Side-chain edits in a nanobody designed against a CHY-type domain-containing protein

The site on this CHY-type domain-containing protein posed a problem of mixed chemistry. Nonpolar valine, leucine and proline side chains lay among charged arginines, aspartates and glutamate, so a binder had to cover hydrophobic surface without depriving nearby polar groups of partners. All structures and binding changes described here were computed from modelled interfaces, and none was measured.

Target sequence: MDTNRTETDGRGITADDTGDSDRRTTRIPDTDGRFVVPLRGVAVDSETRCAHWDSPVDVVALRFGCCEAYYPCDACHDAVTNHEAEPWPRDRFDESAALCGRCRATLPARVFLDADDACPRCGVAFNPGCRAHVDRYFEV

Starting nanobody (VHH) sequence: EVQLVESGGGQVETGGSLRLSCQASGSTFSNWDGAWFRQRPGKEREFVATINYDGDRKTYGSSVKGRFTISRDNAKSTVYLQMNSLKPEDTAVYYCYAIDTVTISWGQGTQVTVSS

In silico complex, binder last:
Amino acid sequence: MDTNRTETDGRGITADDTGDSDRRTTRIPDTDGRFVVPLRGVAVDSETRCAHWDSPVDVVALRFGCCEAYYPCDACHDAVTNHEAEPWPRDRFDESAALCGRCRATLPARVFLDADDACPRCGVAFNPGCRAHVDRYFEV
Amino acid sequence: EVQLVESGGGQVETGGSLRLSCQASGSTFSNWDGAWFRQRPGKEREFVATINYDGDRKTYGSSVKGRFTISRDNAKSTVYLQMNSLKPEDTAVYYCYAIDTVTISWGQGTQVTVSS
Repeated sequence: MDTNRTETDGRGITADDTGDSDRRTTRIPDTDGRFVVPLRGVAVDSETRCAHWDSPVDVVALRFGCCEAYYPCDACHDAVTNHEAEPWPRDRFDESAALCGRCRATLPARVFLDADDACPRCGVAFNPGCRAHVDRYFEV
Repeated sequence: EVQLVESGGGQVETGGSLRLSCQASGSTFSNWDGAWFRQRPGKEREFVATINYDGDRKTYGSSVKGRFTISRDNAKSTVYLQMNSLKPEDTAVYYCYAIDTVTISWGQGTQVTVSS
């Protein structure tokens, strides 16, 4: 699995790095310290874009039922964990399960799924393709 | 800790109006987005309206757009839902919801019944 923390942390965002070097890969059991929620992924920027989805609208991280941590996508989950991905369970849709990468609001699954492809707090556009793949992330 | 208290529910005839209020108590209210959801008999909760913390951004569900208006008064720590042109299909328990950046609070719900 992951090495000790010195190898991972030695190349991440530091006090001396510029904002352009804000990409960070975080693997279990660590979490990305820039976020108040437990979040992991591959080459994650400060607005939760990742190595797999890096467009202006890829600014959402989603909570998985298996470990209750947030990942920008299912590929990030699979790359940085050692267990099978499980979608967020339907009976917990009133709990926080999405994070807006722009304004850092957390949203219940029920709010996120009913949002009009934009953050209800800050208005940033979300990738409309998330609805095409919603069953990978939520028990719908 | 934050508590939400809904009021304004009740029974009204078709075509009538009601105004729901959701007053927050506890910590600061001004950082919260407000929302209303409803649960009709035998259905899951569904989205009604949202309003962001400073009131600049409002969104509505398609079934209520044009009839319902969400608003807030941050000095009173209160979010409102003005419901006009009510229909029997609007009969539901209405839930107030508030979020700050890391916490989510739901109210206990208030019953709205629209008679034909």

Residues were numbered sequentially along each chain, without an antibody numbering scheme. In the starting model, binder Asn31 and Asp33 in CDR1 and Asn52 and Tyr53 in CDR2 gathered around target Arg121. CDR3 lay against target Val36, Ser96 and Pro108, while the framework met target Arg90, Asp94, Arg110, Val111 and Asp114.

What p.Tyr53Leu and p.Asp100Arg produced together was weaker predicted binding than that of the starting design. Binder Tyr53 had rested against target Arg121, while Asp100 in CDR3 had only grazed target Thr106. The variant could not be placed reliably, so its new contacts were unknown. Removing an aromatic ring from beside an arginine was one plausible cost, although neither edit was isolated.

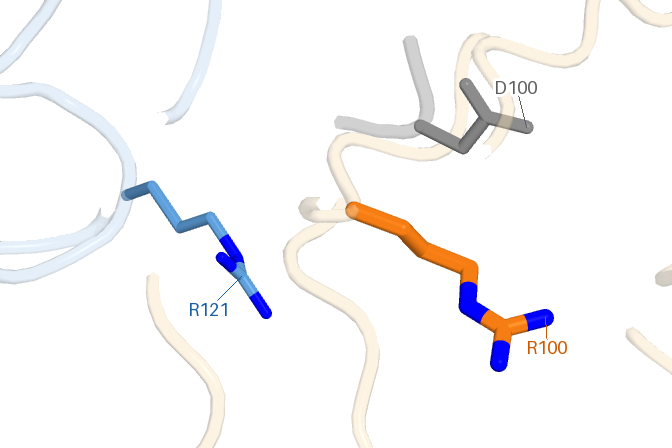
The p.Asp100Arg edit is shown with target Arg121, with the old side chain in gray, the new one in orange and the target in blue. Only one of the repeated predictions is pictured each time, with dashes for its possible hydrogen bonds; only those that persist from model to model count as bonds in the text.

The predicted outcome of p.Asn52Arg with p.Ile104His was a loss of binding. Binder Asn52 had contacted target Arg121 and hydrogen-bonded to its backbone, and Ile104 in CDR3 had covered target Ser96 and Pro108. No dependable complex emerged. Placing one arginine beside another may have caused repulsion, but either edit could have contributed.

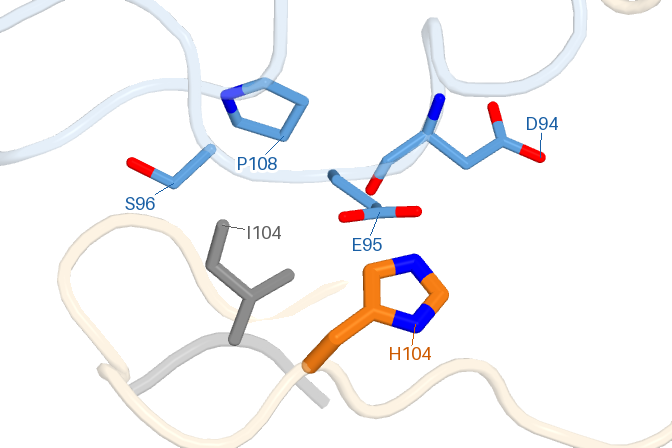
The p.Ile104His edit is overlaid on the earlier design's pose, with target Asp94, Glu95, Ser96 and Pro108.

The effect of p.Asn31Tyr and p.Asp33Glu on computed binding was detrimental. Both CDR1 residues had held target Arg121, Asn31 through its own backbone and Asp33 through packing and a salt bridge. Glutamate retained the charge, so its extra length or the bulk of tyrosine may have disturbed the fit. The modelled pose was too uncertain to tell.

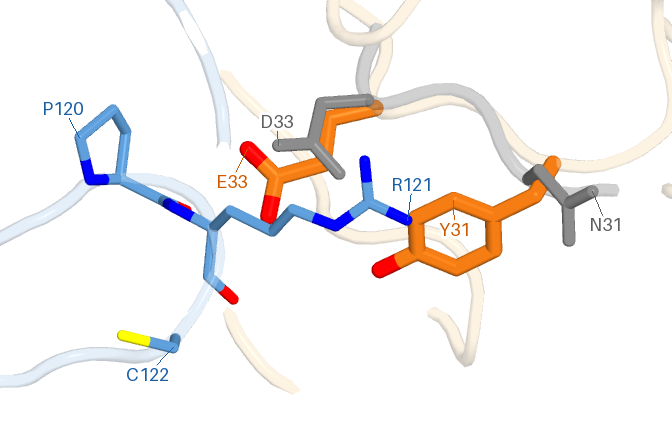
The p.Asn31Tyr and p.Asp33Glu edits are overlaid on the earlier design's pose, with target Pro120, Arg121 and Cys122.

Introducing p.Asn52Thr and p.Tyr97Phe lowered predicted binding, and the binder's position became uncertain. The shorter threonine may have failed to reach the backbone of target Arg121. In CDR3, phenylalanine preserved the ring that had lain on target Pro108 but lacked the hydroxyl, so both edits altered the options for hydrogen bonding.

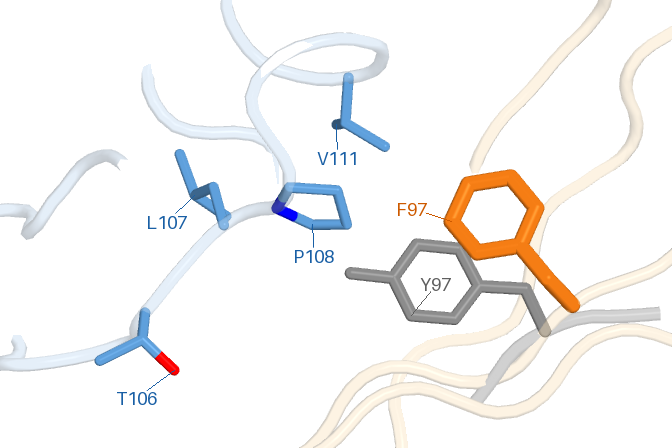
The p.Tyr97Phe edit is shown with target Thr106, Leu107, Pro108 and Val111.

Relative to the best design so far, still the starting sequence, p.Arg57Trp and p.Val102Gln made the modelled interaction weaker. Binder Arg57 in CDR2 had lain along target Cys122 and Gly123, and Val102 in CDR3 had met target Val36. A bulky indole or a polar amide may have suited those surfaces poorly, but no trustworthy pose was available to confirm it.

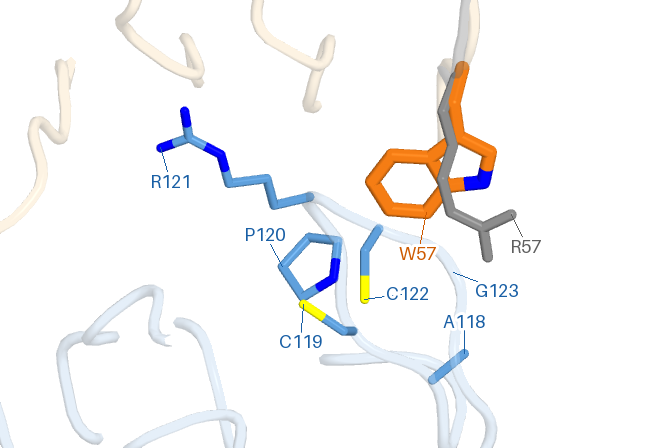
The p.Arg57Trp edit is overlaid on the earlier design's pose, with target residues Ala118 through Gly123.

Bearing p.Asp100Gly alone, the binder was predicted to bind less strongly, and it had no well-defined placement. The original aspartate's marginal contact with target Thr106 did not explain this loss.

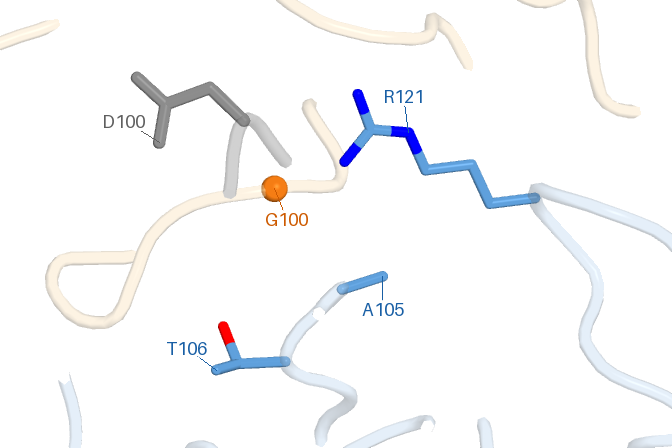
The p.Asp100Gly edit is shown with target Ala105, Thr106 and Arg121.

Together, p.Arg57Met and p.Ile104His produced weaker computed binding. Methionine removed a positive charge beside target Cys122 and Gly123, and histidine put a polar ring where isoleucine had covered target Ser96 and Pro108. The new contacts could not be established, and the two effects could not be separated.

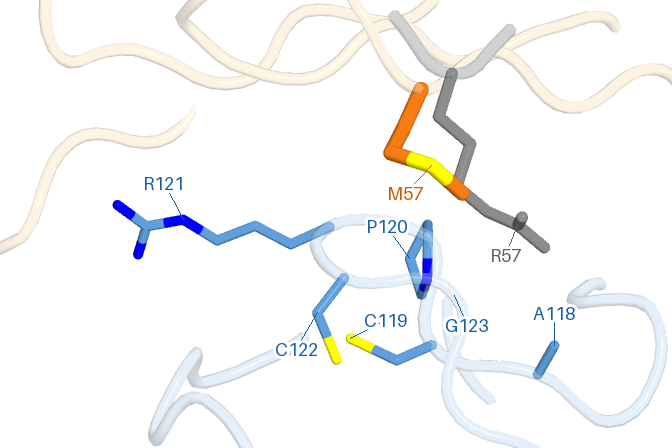
The p.Arg57Met edit is shown with target residues Ala118 through Gly123.

The outcome of p.Asn31Ser was no real change in predicted binding. The hydrogen bond from the binder's backbone to target Arg121 gave way to a glancing contact, which suggested that this bond contributed little. The edit was not carried forward.

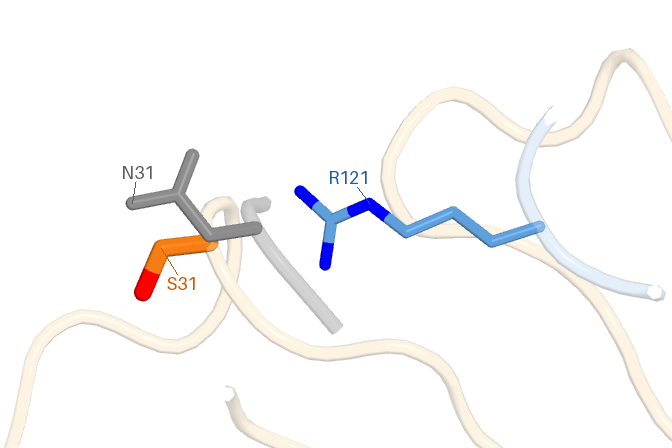
The p.Asn31Ser edit is shown with target Arg121.

The effect of p.Tyr53Leu with p.Asp100Glu on modelled binding was unfavorable, and no reliable pose was found. This variant kept the negative charge at binder position 100, near target Thr106, but again removed the ring from target Arg121. Two losses involving Leu53 pointed toward a role for the tyrosine, although position 100 had changed both times.

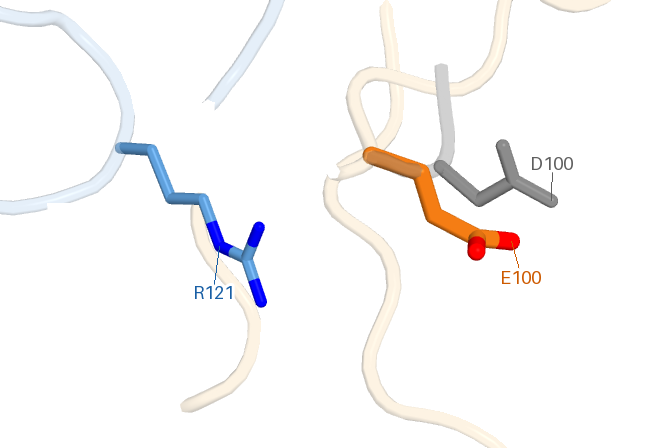
The p.Asp100Glu edit is shown with target Arg121.

Introducing p.Ile104Ser lowered predicted binding. Serine was probably too small to cover the surface that isoleucine had occupied at target Ser96 and Pro108, though the variant's own contacts remained unresolved. The starting sequence was still the best design so far.

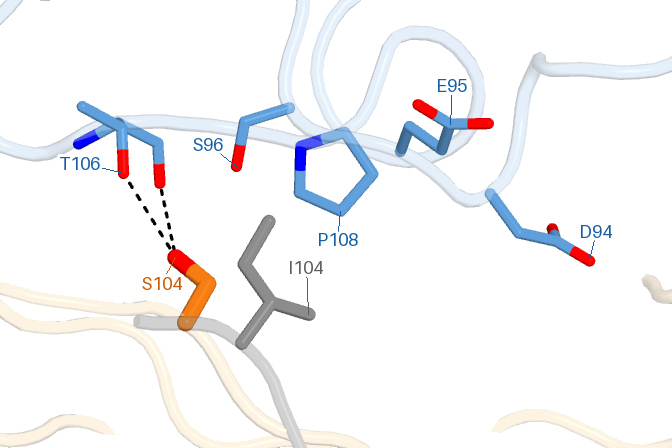
The p.Ile104Ser edit is shown with target Asp94, Glu95, Ser96, Thr106 and Pro108.

Relative to that design, p.Ile99Trp and p.Asp100Leu made the computed interaction stronger. Binder Ile99 in CDR3 had only brushed the target strand from Thr106 to Pro108. Tryptophan hydrogen-bonded to the backbone of target Thr106 and lay against Leu107, Pro108 and Val111, a nonpolar patch suited to a broad indole ring. Binder Leu100 made no persistent contact, and Ile104 lost its contact with target Ser96. Tryptophan was therefore the likelier contributor, although this variant did not isolate it. Both edits were carried forward.

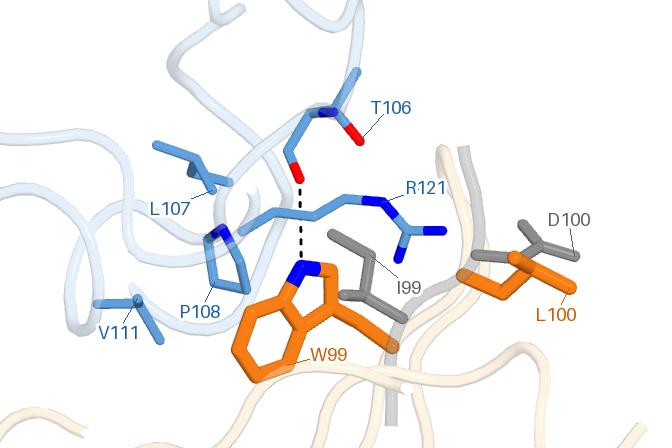
The p.Ile99Trp and p.Asp100Leu edits are shown with target Thr106, Leu107, Pro108, Val111 and Arg121.

Bearing p.Leu100Gly and p.Ile104His, the updated binder was predicted to bind more strongly. Binder Gly100 lightly touched target Thr106. Binder Ile104 had by now come to rest on target Asp94, and histidine kept that contact, hydrogen-bonded to the same residue's backbone and reached target Glu95. Framework Trp106 also gained a hydrogen bond to target Asp94. A ring able to donate a hydrogen bond plausibly suited this acidic loop. Gly100 and His104 had each appeared in less favorable variants of the starting binder, so their value seemed to depend on context, possibly on Trp99. Both were retained.

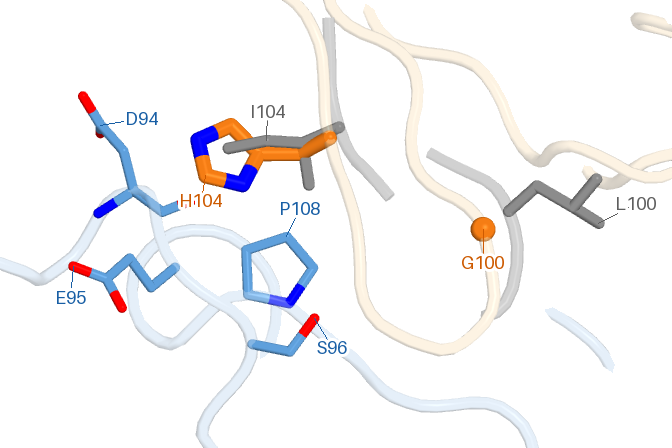
The p.Leu100Gly and p.Ile104His edits are shown with target Asp94, Glu95, Ser96 and Pro108.

What p.Arg57Ile and p.Thr101Tyr produced was tighter predicted binding. Binder Ile57 stayed against target Cys122 but gave up the contact with Gly123. In CDR3, Tyr101 kept the hydrogen bond from its backbone to target Thr106 and added packing against target Val36 and Thr106. The larger ring may have buried more surface, but the gain belonged to the pair, and both edits entered the best design so far.

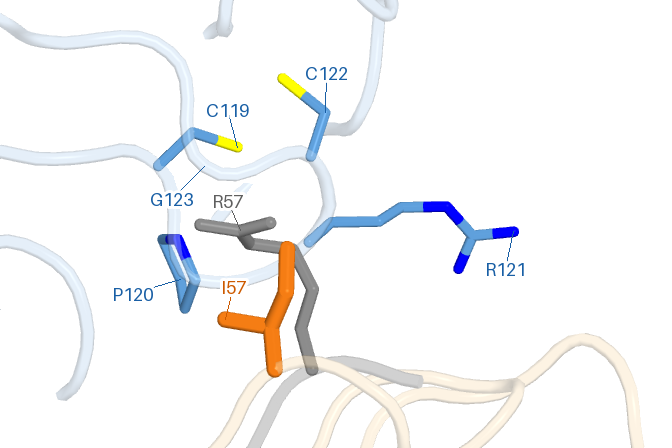
The p.Arg57Ile edit is shown with target residues Cys119 through Gly123.

The outcome of p.Tyr101Glu with p.His104Arg was a large loss of computed binding. Binder Glu101 maintained none of the tyrosine's contacts with target Val36 and Thr106. Binder Arg104 still bonded to the backbone of target Asp94 but no longer packed against Asp94 or Glu95, and binder Tyr97 and Trp106 both lost hydrogen bonds to target Asp94. A carboxylate probably suited the valine surface poorly, and a positive charge near the acidic loop did not rescue the variant. Neither edit was kept.

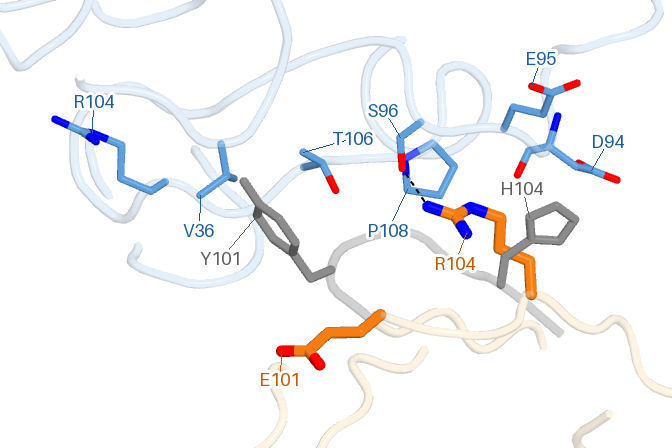
The p.Tyr101Glu and p.His104Arg edits are shown with target residues including Val36, Asp94, Glu95 and Thr106.

The effect of p.Tyr101Phe on predicted binding was favorable. Phenylalanine remained against target Val36 and Thr106 and also reached Val37, while binder Val102 gained packing against target Thr106. The backbone hydrogen bond from binder position 101 disappeared, so fuller nonpolar contact apparently outweighed it. The edit was carried forward.

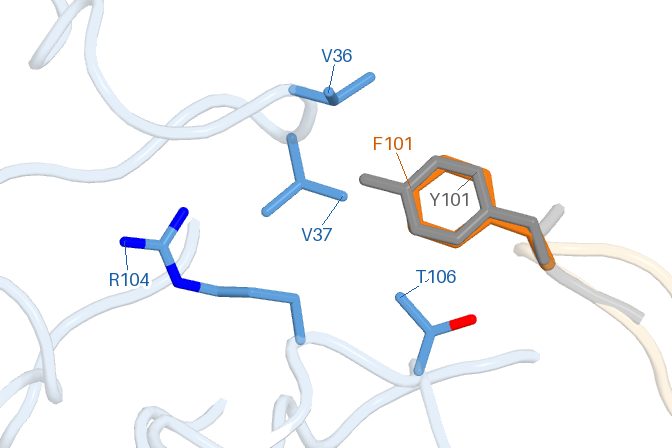
The p.Tyr101Phe edit is shown with target Val36, Val37, Arg104 and Thr106.

Relative to the best design so far, p.Trp99Asn made the modelled interaction far weaker. Binder Trp99 had been covering target Pro108 and Val111, and with a small polar amide in its place the binder could no longer be positioned with confidence. This single edit supported the inference that the indole served as a hydrophobic anchor, and tryptophan was retained.

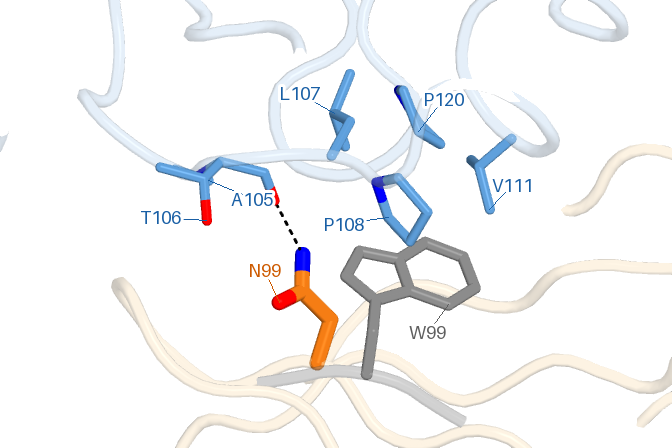
The p.Trp99Asn edit is shown with target Ala105 through Pro108, Val111 and Pro120.

Bearing p.Val102Asp, the binder was predicted to bind with about the same strength. Aspartate lost the valine's packing against target Thr106 but preserved the hydrogen bond to it from the binder's backbone. In this setting the main chain seemed to matter more than the side chain. The edit was not adopted.

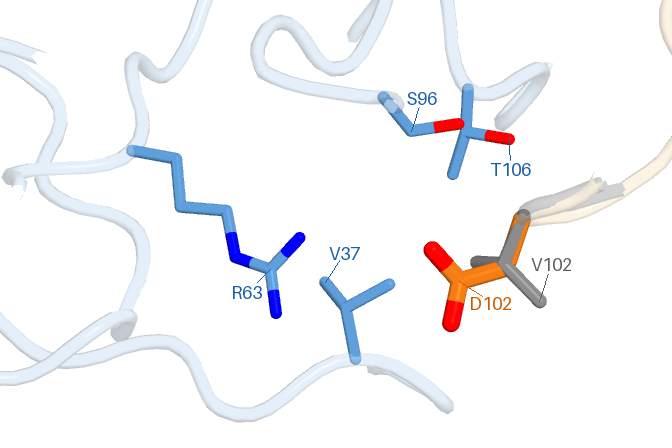
The p.Val102Asp edit is shown with target Val37, Arg63, Ser96 and Thr106.

The best design overall differed from the start by p.Arg57Ile, p.Ile99Trp, p.Asp100Gly, p.Thr101Phe and p.Ile104His. Its predicted binding was far better than that of the starting design, and its interface was modelled with confidence.

Final sequence: EVQLVESGGGQVETGGSLRLSCQASGSTFSNWDGAWFRQRPGKEREFVATINYDGDIKTYGSSVKGRFTISRDNAKSTVYLQMNSLKPEDTAVYYCYAWGFVTHSWGQGTQVTVSS

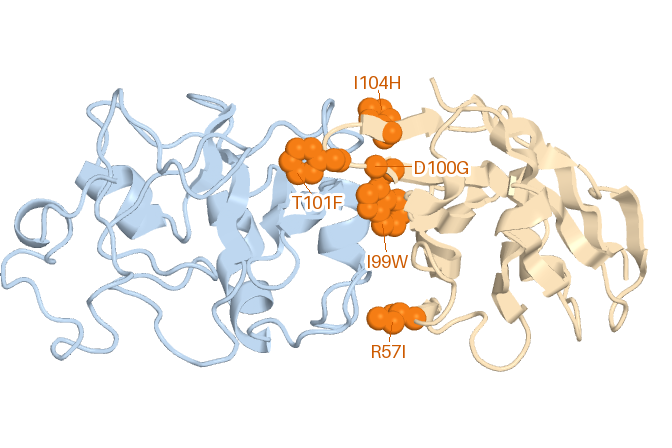
The whole final complex is shown with the target in pale blue, the binder in pale orange and the side chains that differ from the start as orange spheres.

The predictions favored a binder whose CDR3 laid aromatic rings over the target's nonpolar surface, with Trp99 and Tyr97 on target Pro108 and Val111, and Phe101 on target Val36, Val37 and Thr106. With Trp99 present, they also favored hydrogen-bonding rings around target Asp94, supplied by binder Tyr97, His104 and Trp106. Target Arg121 was best served by the original acid, amide and aromatic ring of binder Asp33, Asn52 and Tyr53, although these were edited only in pairs with other positions. Binder Ile57 covered target Cys122, and the unedited framework residues Phe37, Glu44 and Phe47 met target Arg110, Arg90 and Asp114, respectively. Serine at binder position 31 and aspartate at 102 were tolerated where tried. The predictions argued against small polar side chains at binder positions 99 and 104, against combining glutamate at 101 with arginine at 104, and, less directly, against disturbing the side chains that enclosed target Arg121.